The target is an enoyl-CoA hydratase from Aerococcus, possibly a single domain of it.

Target sequence: MEEKQNQKRRFQVGDTFSTTESFRERDIMLYMGVTDDHNPLYLPGREGAQIPPIALIGAVTRTVSGQFPGPNSDLVELNFTINNPIYHHVTLTFHFEILRVDELKGYLTIHVITNNETTGEKNVMDAMITVLPQYMDH

Starting nanobody, numbered sequentially: QVQLQESGGGLVQAGGSLRLSCAASAALSEFVYMGWYRQAPGKERAAAAAAFLNGRTFAADSVKGRFTISRDNAKNTVYLQMNSLKPEDTAVYYCAARSLDDPLKIYWGQGTQVTVSS

This is the structural model for those sequences.
């Protein structure tokens, strides 16, 4: 296939990607430490402790950077909503879907829905993101 | 298993308006989103607008400000109000609903033609 345009057209509307995440308490403590956000609501060991929003965002951005679209991706805009409290010790599945490909500028608009596999709650988090996948040697 | 019934397409002059409807055979709460994709001749199918379960909406840049999507949960129906139509809006519009329980599954309507003449 042709190299110039085809690398930008690697992703199509309707392409999906899914990843499953569990947050170790060590990782939650690192997020709290790096952000200096010590809201007692997030404190590991507390009954009913919730995952900090920044950790949920981190799972989304890590996936963008590592897998979908992958390395060299530039996150331009993120809009998220947490619809239900998400507690520690759960397994979450994040489902990504490309809704738009801007063929001229190369932006992707990606919708992310998060389901709680442990509790069965669906759509506990929803995000809309804009990403510029950057190709090497521009 | 889920059926989507579209209506409201047709021929309209540039600058005019149309309203598309899509009725689902299941409650709208069973879908991550419902909305419309469109496919113009020679183009790839693209999402035009979508209404999400949590109230979020999406509209493609080419239609922002002109198309408005809304939900009527009691009638299991979503509406696309298309104003200030342009010839480049000419396409087959497909209603789509993405399953909440199986996000890889998407249900499609039969498609309705929208033609905007200059």
């Amino acid at each position: 296939m042709e190299e110039k345009q085809n690398q930008k057209r690697r992703f199509q509307v309707g392409d999906t990607f899914s990843t499953t995440e569990s947050f170790r308490e060590r990782d939650i403590m690192l997020y709290m430490g790096v952000t200096d956000d010590h809201n007692p609501l997030y404190l590991p060991g507390r009954e009913g402790a919730q995952i900090p929003p920044i950790a949920l965002i981190g799972a989304v951005t890590r996936t963008v950077s590592g897998q979908f679209p992958g390395p060299n991706s530039d996150l331009v805009e993120l809009n998220f909503t947490i619809n239900n409290p998400i507690y520690h010790h759960v397994t979450l599945t994040f489902h990504f879907e490309i809704l738009r490909v801007d063929e001229l500028k190369g932006y992707l608009t990606i919708h992310v829905i998060t389901n709680n596999e442990t509790t069965g709650e669906k759509n506990v988090m929803d995000a809309m993101i804009t990403v510029l996948p950057q190709y090497m040697d521009h | 298993q889920v059926q989507l019934q579209e209506s409201g397409g047709g021929l309209v002059q540039a600058g005019g308006s149309l309203r598309l409807s899509c009725a689902a055979s299941a409650a709208l709460s069973e879908f991550v989103y419902m909305g419309w994709y469109r496919q113009a001749p020679g183009k790839e199918r693209a999402a035009a607008a979508a209404a999400f379960l949590n109230g979020r909406t999406f509209a493609a840049d080419s239609v922002k400000g002109r198309f408005t999507i809304s939900r009527d949960n009691a009638k299991n129906t979503v509406y696309l109000q298309m104003n200030s139509l342009k010839p480049e809006d000419t396409a087959v519009y497909y209603c789509a609903a993405r399953s909440l329980d199986d996000p890889l599954k998407i249900y499609w309507g039969q498609g309705t033609q929208v033609t905007v003449s200059s």

All structures and binding effects described here are computed predictions, not laboratory measurements.

## Round 1: R56G

The binder's CDR2 residue R56 forms a salt bridge with target D126, hydrogen-bonds to T81 and the N79 and D126 backbones, and lies against A127 and M128. How should R56G rank against the starting design in predicted binding?

Far below it, with no reliable pose. Glycine has no side chain and loosens the backbone, and either change could unsettle this polar anchor. The starting design remains the current lead.

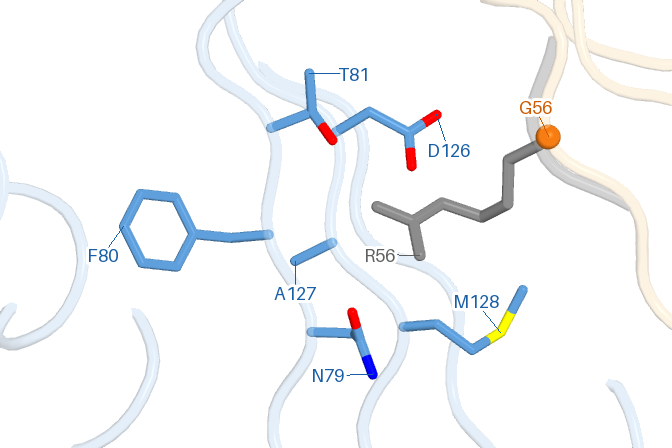
R56G overlaid on the earlier pose near target T81 and D126, with the old side chain gray, the new residue orange and target residues blue. The close-ups each come from a single predicted structure, whose polar contacts are dashed; the text goes by what most predictions agree on, which may be fewer bonds.

## Round 2: F52L and F58I

In the binder's CDR2, F52 rests on target H111 and M128, and F58 on L99, R100 and T109. Will F52L with F58I let the binder engage more strongly?

No, predicted binding is far weaker, and the complex cannot be placed with confidence. Smaller aliphatic side chains may cover this strand surface less well than flat rings, though neither replacement can be blamed individually.

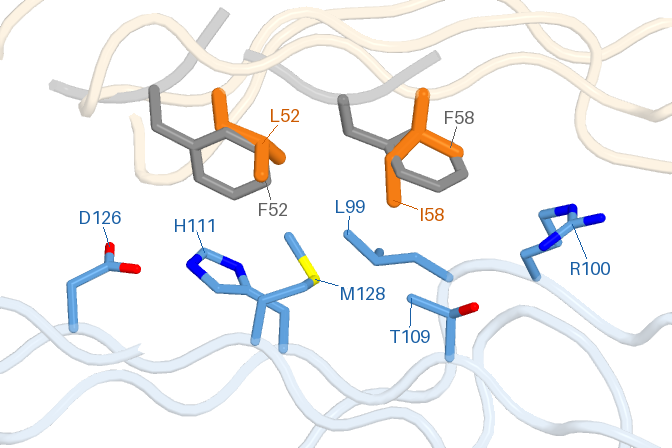
F52L and F58I near target L99, T109, H111 and M128.

## Round 3: Y33F and F58Y

The binder's CDR1 residue Y33 hydrogen-bonds to target E97 and touches L99, while its F58 covers L99, R100 and T109. Is Y33F with F58Y predicted to strengthen or weaken binding?

To weaken it, leaving the pose uncertain. One replacement removes the hydroxyl that bonds to E97, and the other adds a hydroxyl to a packing ring. Either could be responsible.

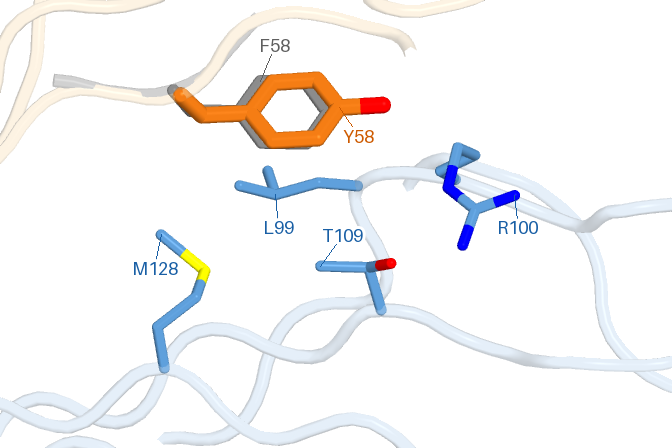
F58Y overlaid on the earlier pose near target L99, R100 and T109.

## Round 4: F58Y and P103H

The binder's F58 lies on target L99, R100 and T109, and its CDR3 residue P103 meets H95. If the current lead acquires F58Y and P103H, which way would predicted binding move?

Downward, with no dependable pose. F58Y is common to this round and the previous one, which makes its hydroxyl a suspect, but it has not been tested alone.

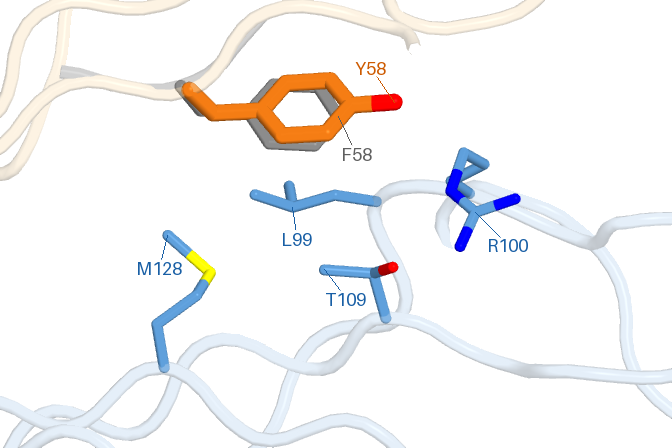
F58Y superimposed on the earlier pose beside target L99, R100 and M128.

## Round 5: R98K

The binder's CDR3 residue R98 sits against target E97 and forms a salt bridge with it. Is R98K expected to help, hurt or make no difference?

It helps predicted binding greatly and becomes the current lead. K98 keeps both the salt bridge and the packing, so the contacts do not explain the gain. Perhaps lysine's smaller charged tip fits more easily here.

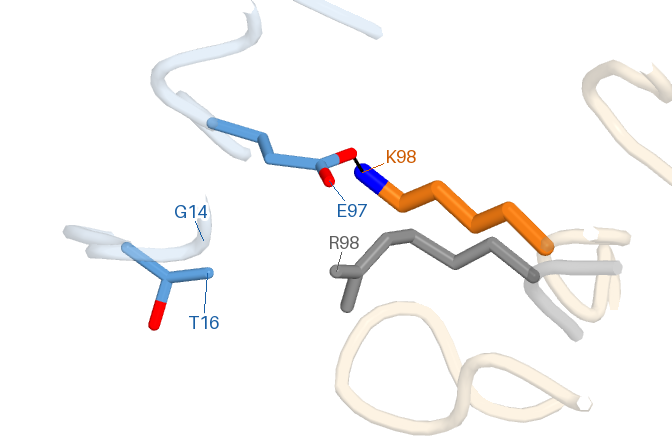
R98K near target G14, T16 and E97.

## Round 6: F52Y

The binder's F52 presses against target H111 and M128. How should F52Y rank against the current lead in predicted binding?

Far below it, without a trustworthy pose. Only a hydroxyl is added, which suggests that this spot lacks either the room or a bonding partner for it.

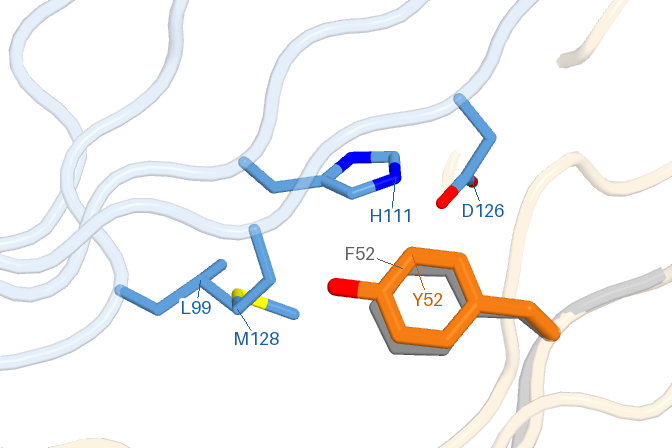
F52Y overlaid on the earlier pose near target H111 and M128.

## Round 7: L100P

The binder's CDR3 residue L100 leans on target K122. Will L100P make the binder engage more strongly?

No, less strongly in the prediction. P100 still touches K122 and adds a backbone hydrogen bond to target N115. Elsewhere, binder V32 gains contact with target H111 and N123 and binder D61 pairs with target R100, while binder R56 loses its bond to N79. Proline may strain the loop enough to outweigh the added contacts.

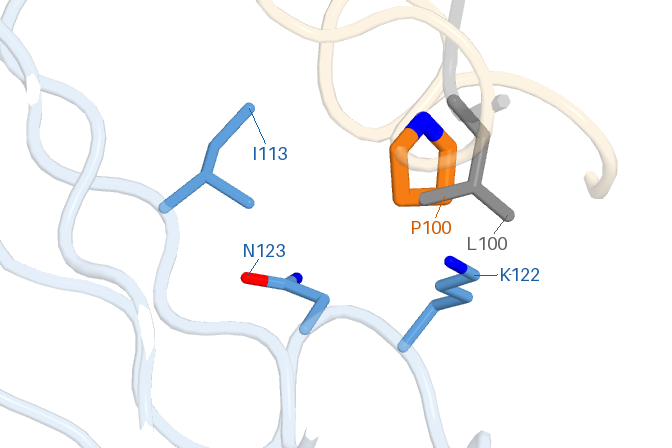
L100P near target I113, K122 and N123.

## Round 8: F58W

In the current lead, the binder's F58 touches target R100, T109 and M128. Is F58W predicted to strengthen or weaken binding?

To strengthen it, so W58 is carried forward. It rests on T109 and M128, while the binder's framework residues A46 and A47 now meet target R100 and its Y33 reaches H111. Binder R56 gives up contact with N79 and M128. The broader ring may cover the surface better and settle the binder into a slightly different seat.

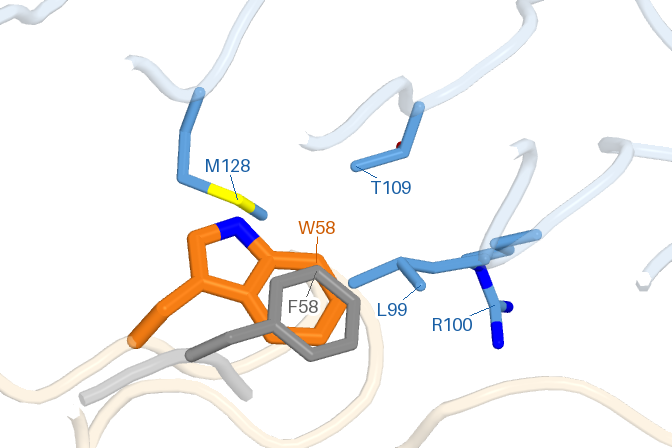
F58W near target R100, T109 and M128.

## Round 9: Y33R and L53R

The binder's Y33 hydrogen-bonds to target E97 and lies on L99 and H111, while its CDR2 residue L53 only grazes N123. With Y33R and L53R, which way would predicted binding move?

Upward, and both join the current lead. R33 forms a salt bridge with E97 and a hydrogen bond to H111 while preserving the packing. R53 remains at the fringe. The contacts point toward R33, whose charge suits the acidic E97, but this round cannot separate the two.

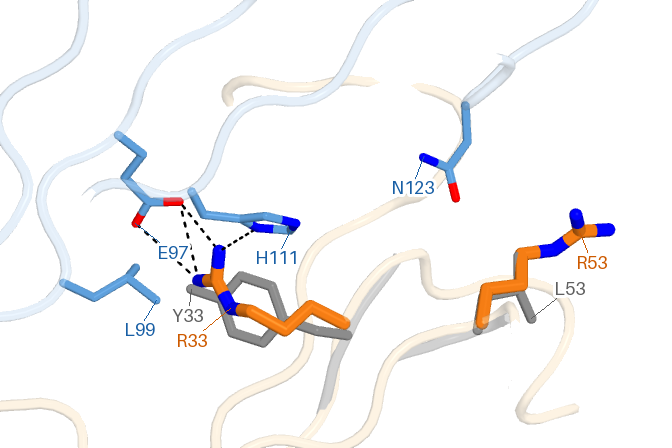
Y33R and L53R near target E97, L99, H111 and N123.

## Round 10: P103V

The binder's P103 rests against target H95. Is P103V expected to help, hurt or be neutral?

Neutral, so the current lead keeps proline. V103 makes the same contact, suggesting that a small nonpolar side chain suffices here.

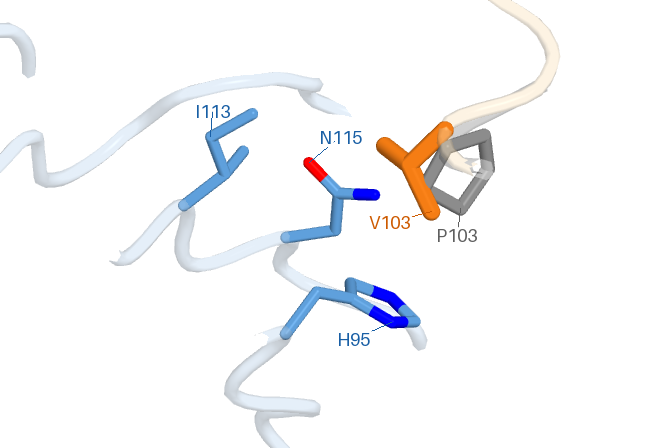
P103V near target H95, I113 and N115.

## Round 11: D101E and P103V

In the binder's CDR3, D101 just brushes target K122 and P103 touches H95. How should D101E with P103V rank in predicted binding?

About level with the current lead, which stays. The longer E101 still hardly reaches K122. V103 touches I113 as well as H95, but the extra contact brings no evident benefit.

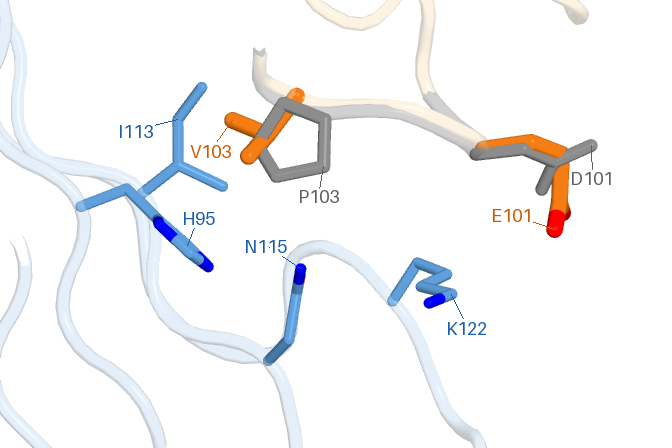
D101E and P103V near target H95, I113 and K122.

## Round 12: N54M

The binder's CDR2 residue N54 hydrogen-bonds to target N83. Will N54M let the binder engage more strongly?

No, predicted binding is about the same, and N54 stays. M54 lies against N83 instead, and neighboring R53 gains hydrogen bonds and packing with target N123. These gains may simply offset the lost bond.

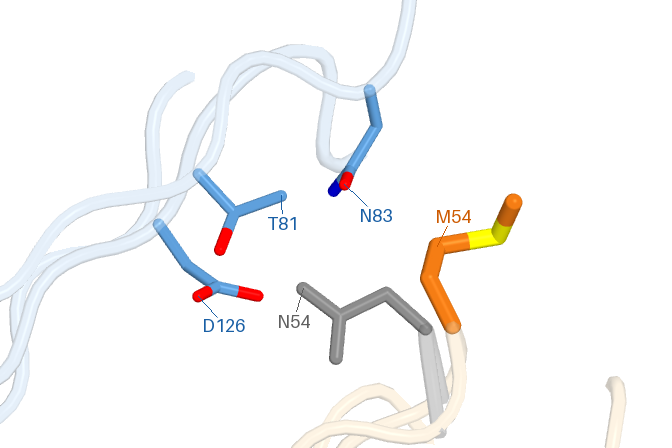
N54M near target T81, N83 and D126.

## Round 13: R56K and L100Y

The binder's R56 now holds a salt bridge with target D126, and its L100 touches K122. Is R56K with L100Y predicted to strengthen or weaken binding?

Neither, so the current lead is unchanged. K56 trades the salt bridge for a hydrogen bond to target T81, and Y100 keeps the K122 contact. Both sites seem accommodating, although opposing effects could cancel.

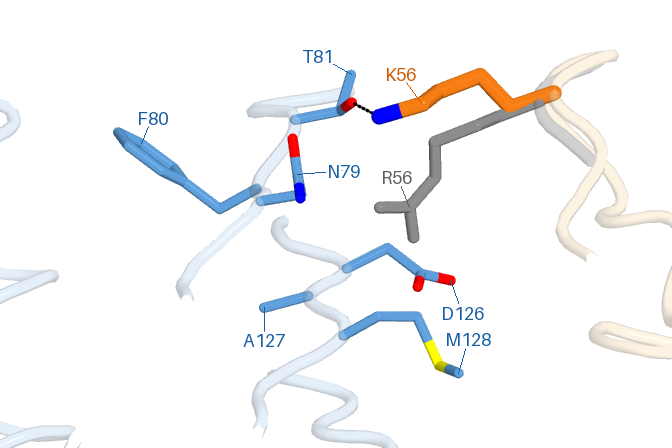
R56K near target N79, T81 and D126.

## Round 14: R33M

The binder's R33 pairs with target E97, hydrogen-bonds to H111 and packs along L99 and H111. If the current lead acquires R33M, which way would predicted binding move?

Downward. M33 retains only the H111 packing. Other contacts shift, with binder K98 bonding to H111 but leaving I113, and binder Y37 leaving V13. Methionine offers length without charge, so the missing polar interactions probably account for the drop.

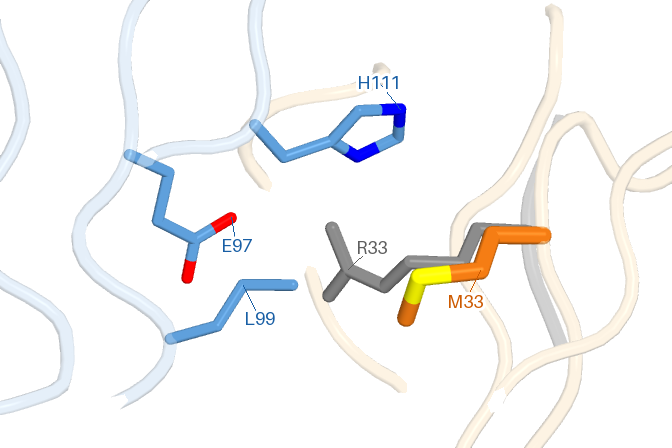
R33M near target E97, L99 and H111.

## Round 15: F52Y

The binder's F52 still sits on target H111 and M128, now with W58 and R33 nearby. Is F52Y expected to help, hurt or be neutral in this setting?

It hurts predicted binding greatly, and no convincing pose emerges. The same result in two backgrounds supports the inference that this site does not accommodate the hydroxyl.

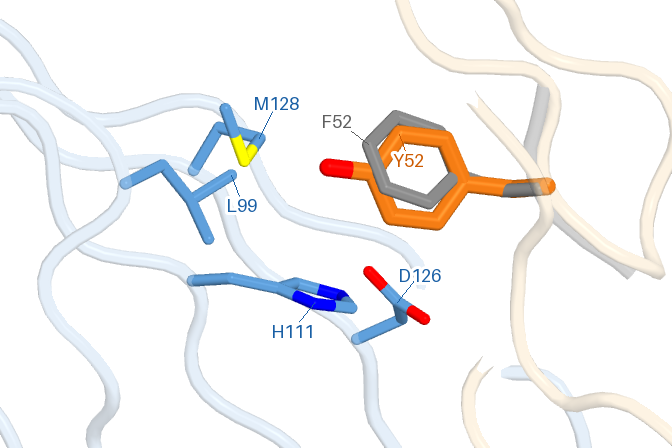
F52Y superimposed on the earlier pose beside target L99, H111 and M128.

## Round 16: R56N

The binder's R56 forms a salt bridge with target D126. How should R56N rank against the current lead in predicted binding?

About level, and R56 stays. N56 hydrogen-bonds to target T81, as lysine did, so positive charge seems dispensable in this design. A polar side chain that reaches T81 or D126 may be enough. Glycine, tried in the starting design, offers no such group.

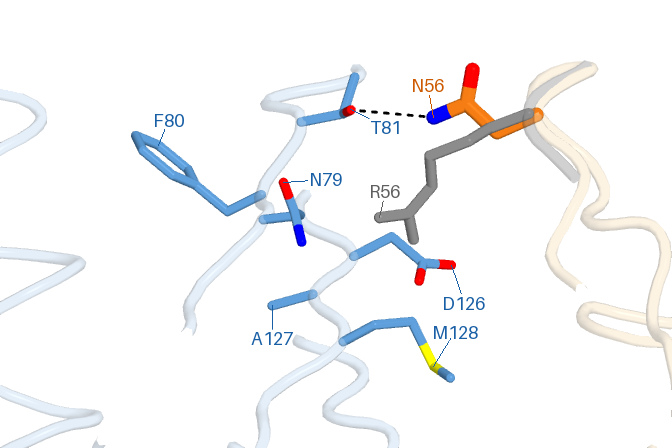
R56N near target T81, D126 and M128.

## Round 17: R33T

The binder's R33 spans target E97, L99 and H111. Will R33T let the binder engage more strongly?

No, predicted binding is far weaker and the pose is unresolved. Threonine is short as well as uncharged. It probably forfeits both the salt bridge and the packing that methionine partly preserved.

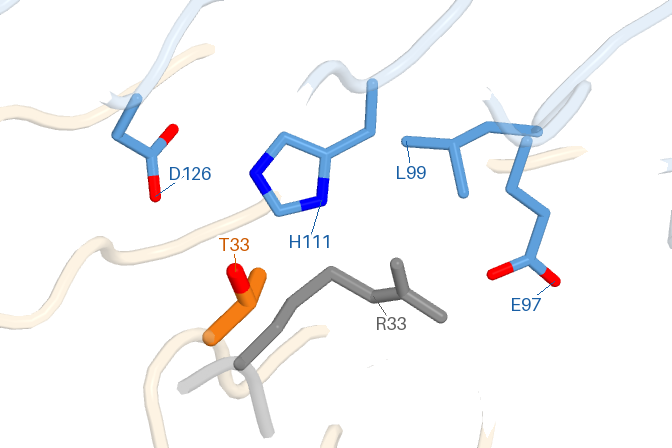
R33T near target E97, L99 and H111.

## Round 18: K98G and D101Y

The binder's K98 forms a salt bridge with target E97 and touches I113, while its D101 scarcely meets K122. Is K98G with D101Y predicted to strengthen or weaken binding?

To weaken it greatly, with no credible pose. Losing K98 is the likelier cause given its contacts, but the bulky tyrosine could also disturb CDR3.

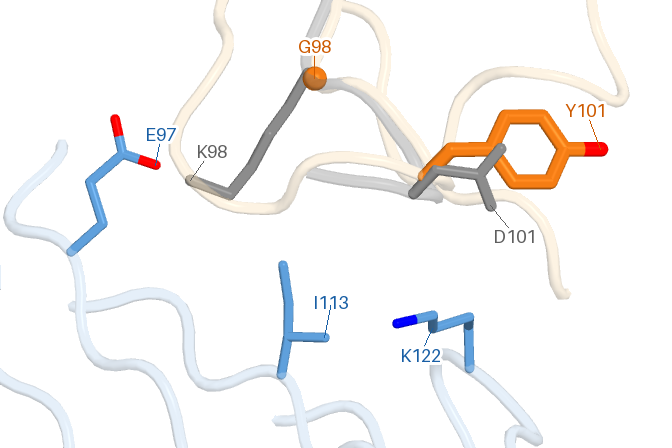
K98G and D101Y overlaid on the earlier pose near target E97, I113 and K122.

## The resulting design

The best design overall is the lead from round 9, carrying Y33R, L53R, F58W and R98K. It has a confidently modelled interface and is predicted to bind far better than the start.

Final sequence: QVQLQESGGGLVQAGGSLRLSCAASAALSEFVRMGWYRQAPGKERAAAAAAFRNGRTWAADSVKGRFTISRDNAKNTVYLQMNSLKPEDTAVYYCAAKSLDDPLKIYWGQGTQVTVSS

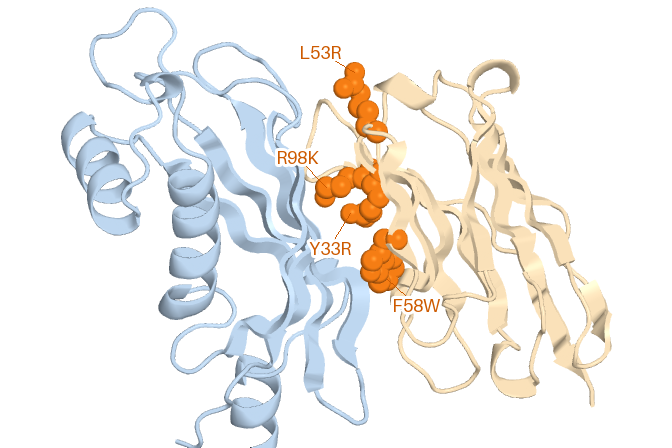
The final complex, with the target pale blue, the binder pale orange and the changed side chains as orange spheres.

## What does this target want from a binder?

The predictions favor long, positively charged side chains around target E97: arginine at binder position 33, which also reaches L99 and H111, and lysine at 98. Beside these, they favor aromatic cover for the target's strands, with phenylalanine at 52 on H111 and M128, and tryptophan at 58 on T109 and M128. Position 56 appears to need a polar side chain for T81 or D126, though not necessarily a charged one.

Binder positions 54, 101 and 103 tolerate some replacements without predicted gain. The predictions argue against tyrosine at 52, glycine at 56, proline at 100, and methionine or threonine at 33. Leucine at 52, isoleucine or tyrosine at 58, and glycine at 98 also look unfavorable, though each was tested only alongside another replacement.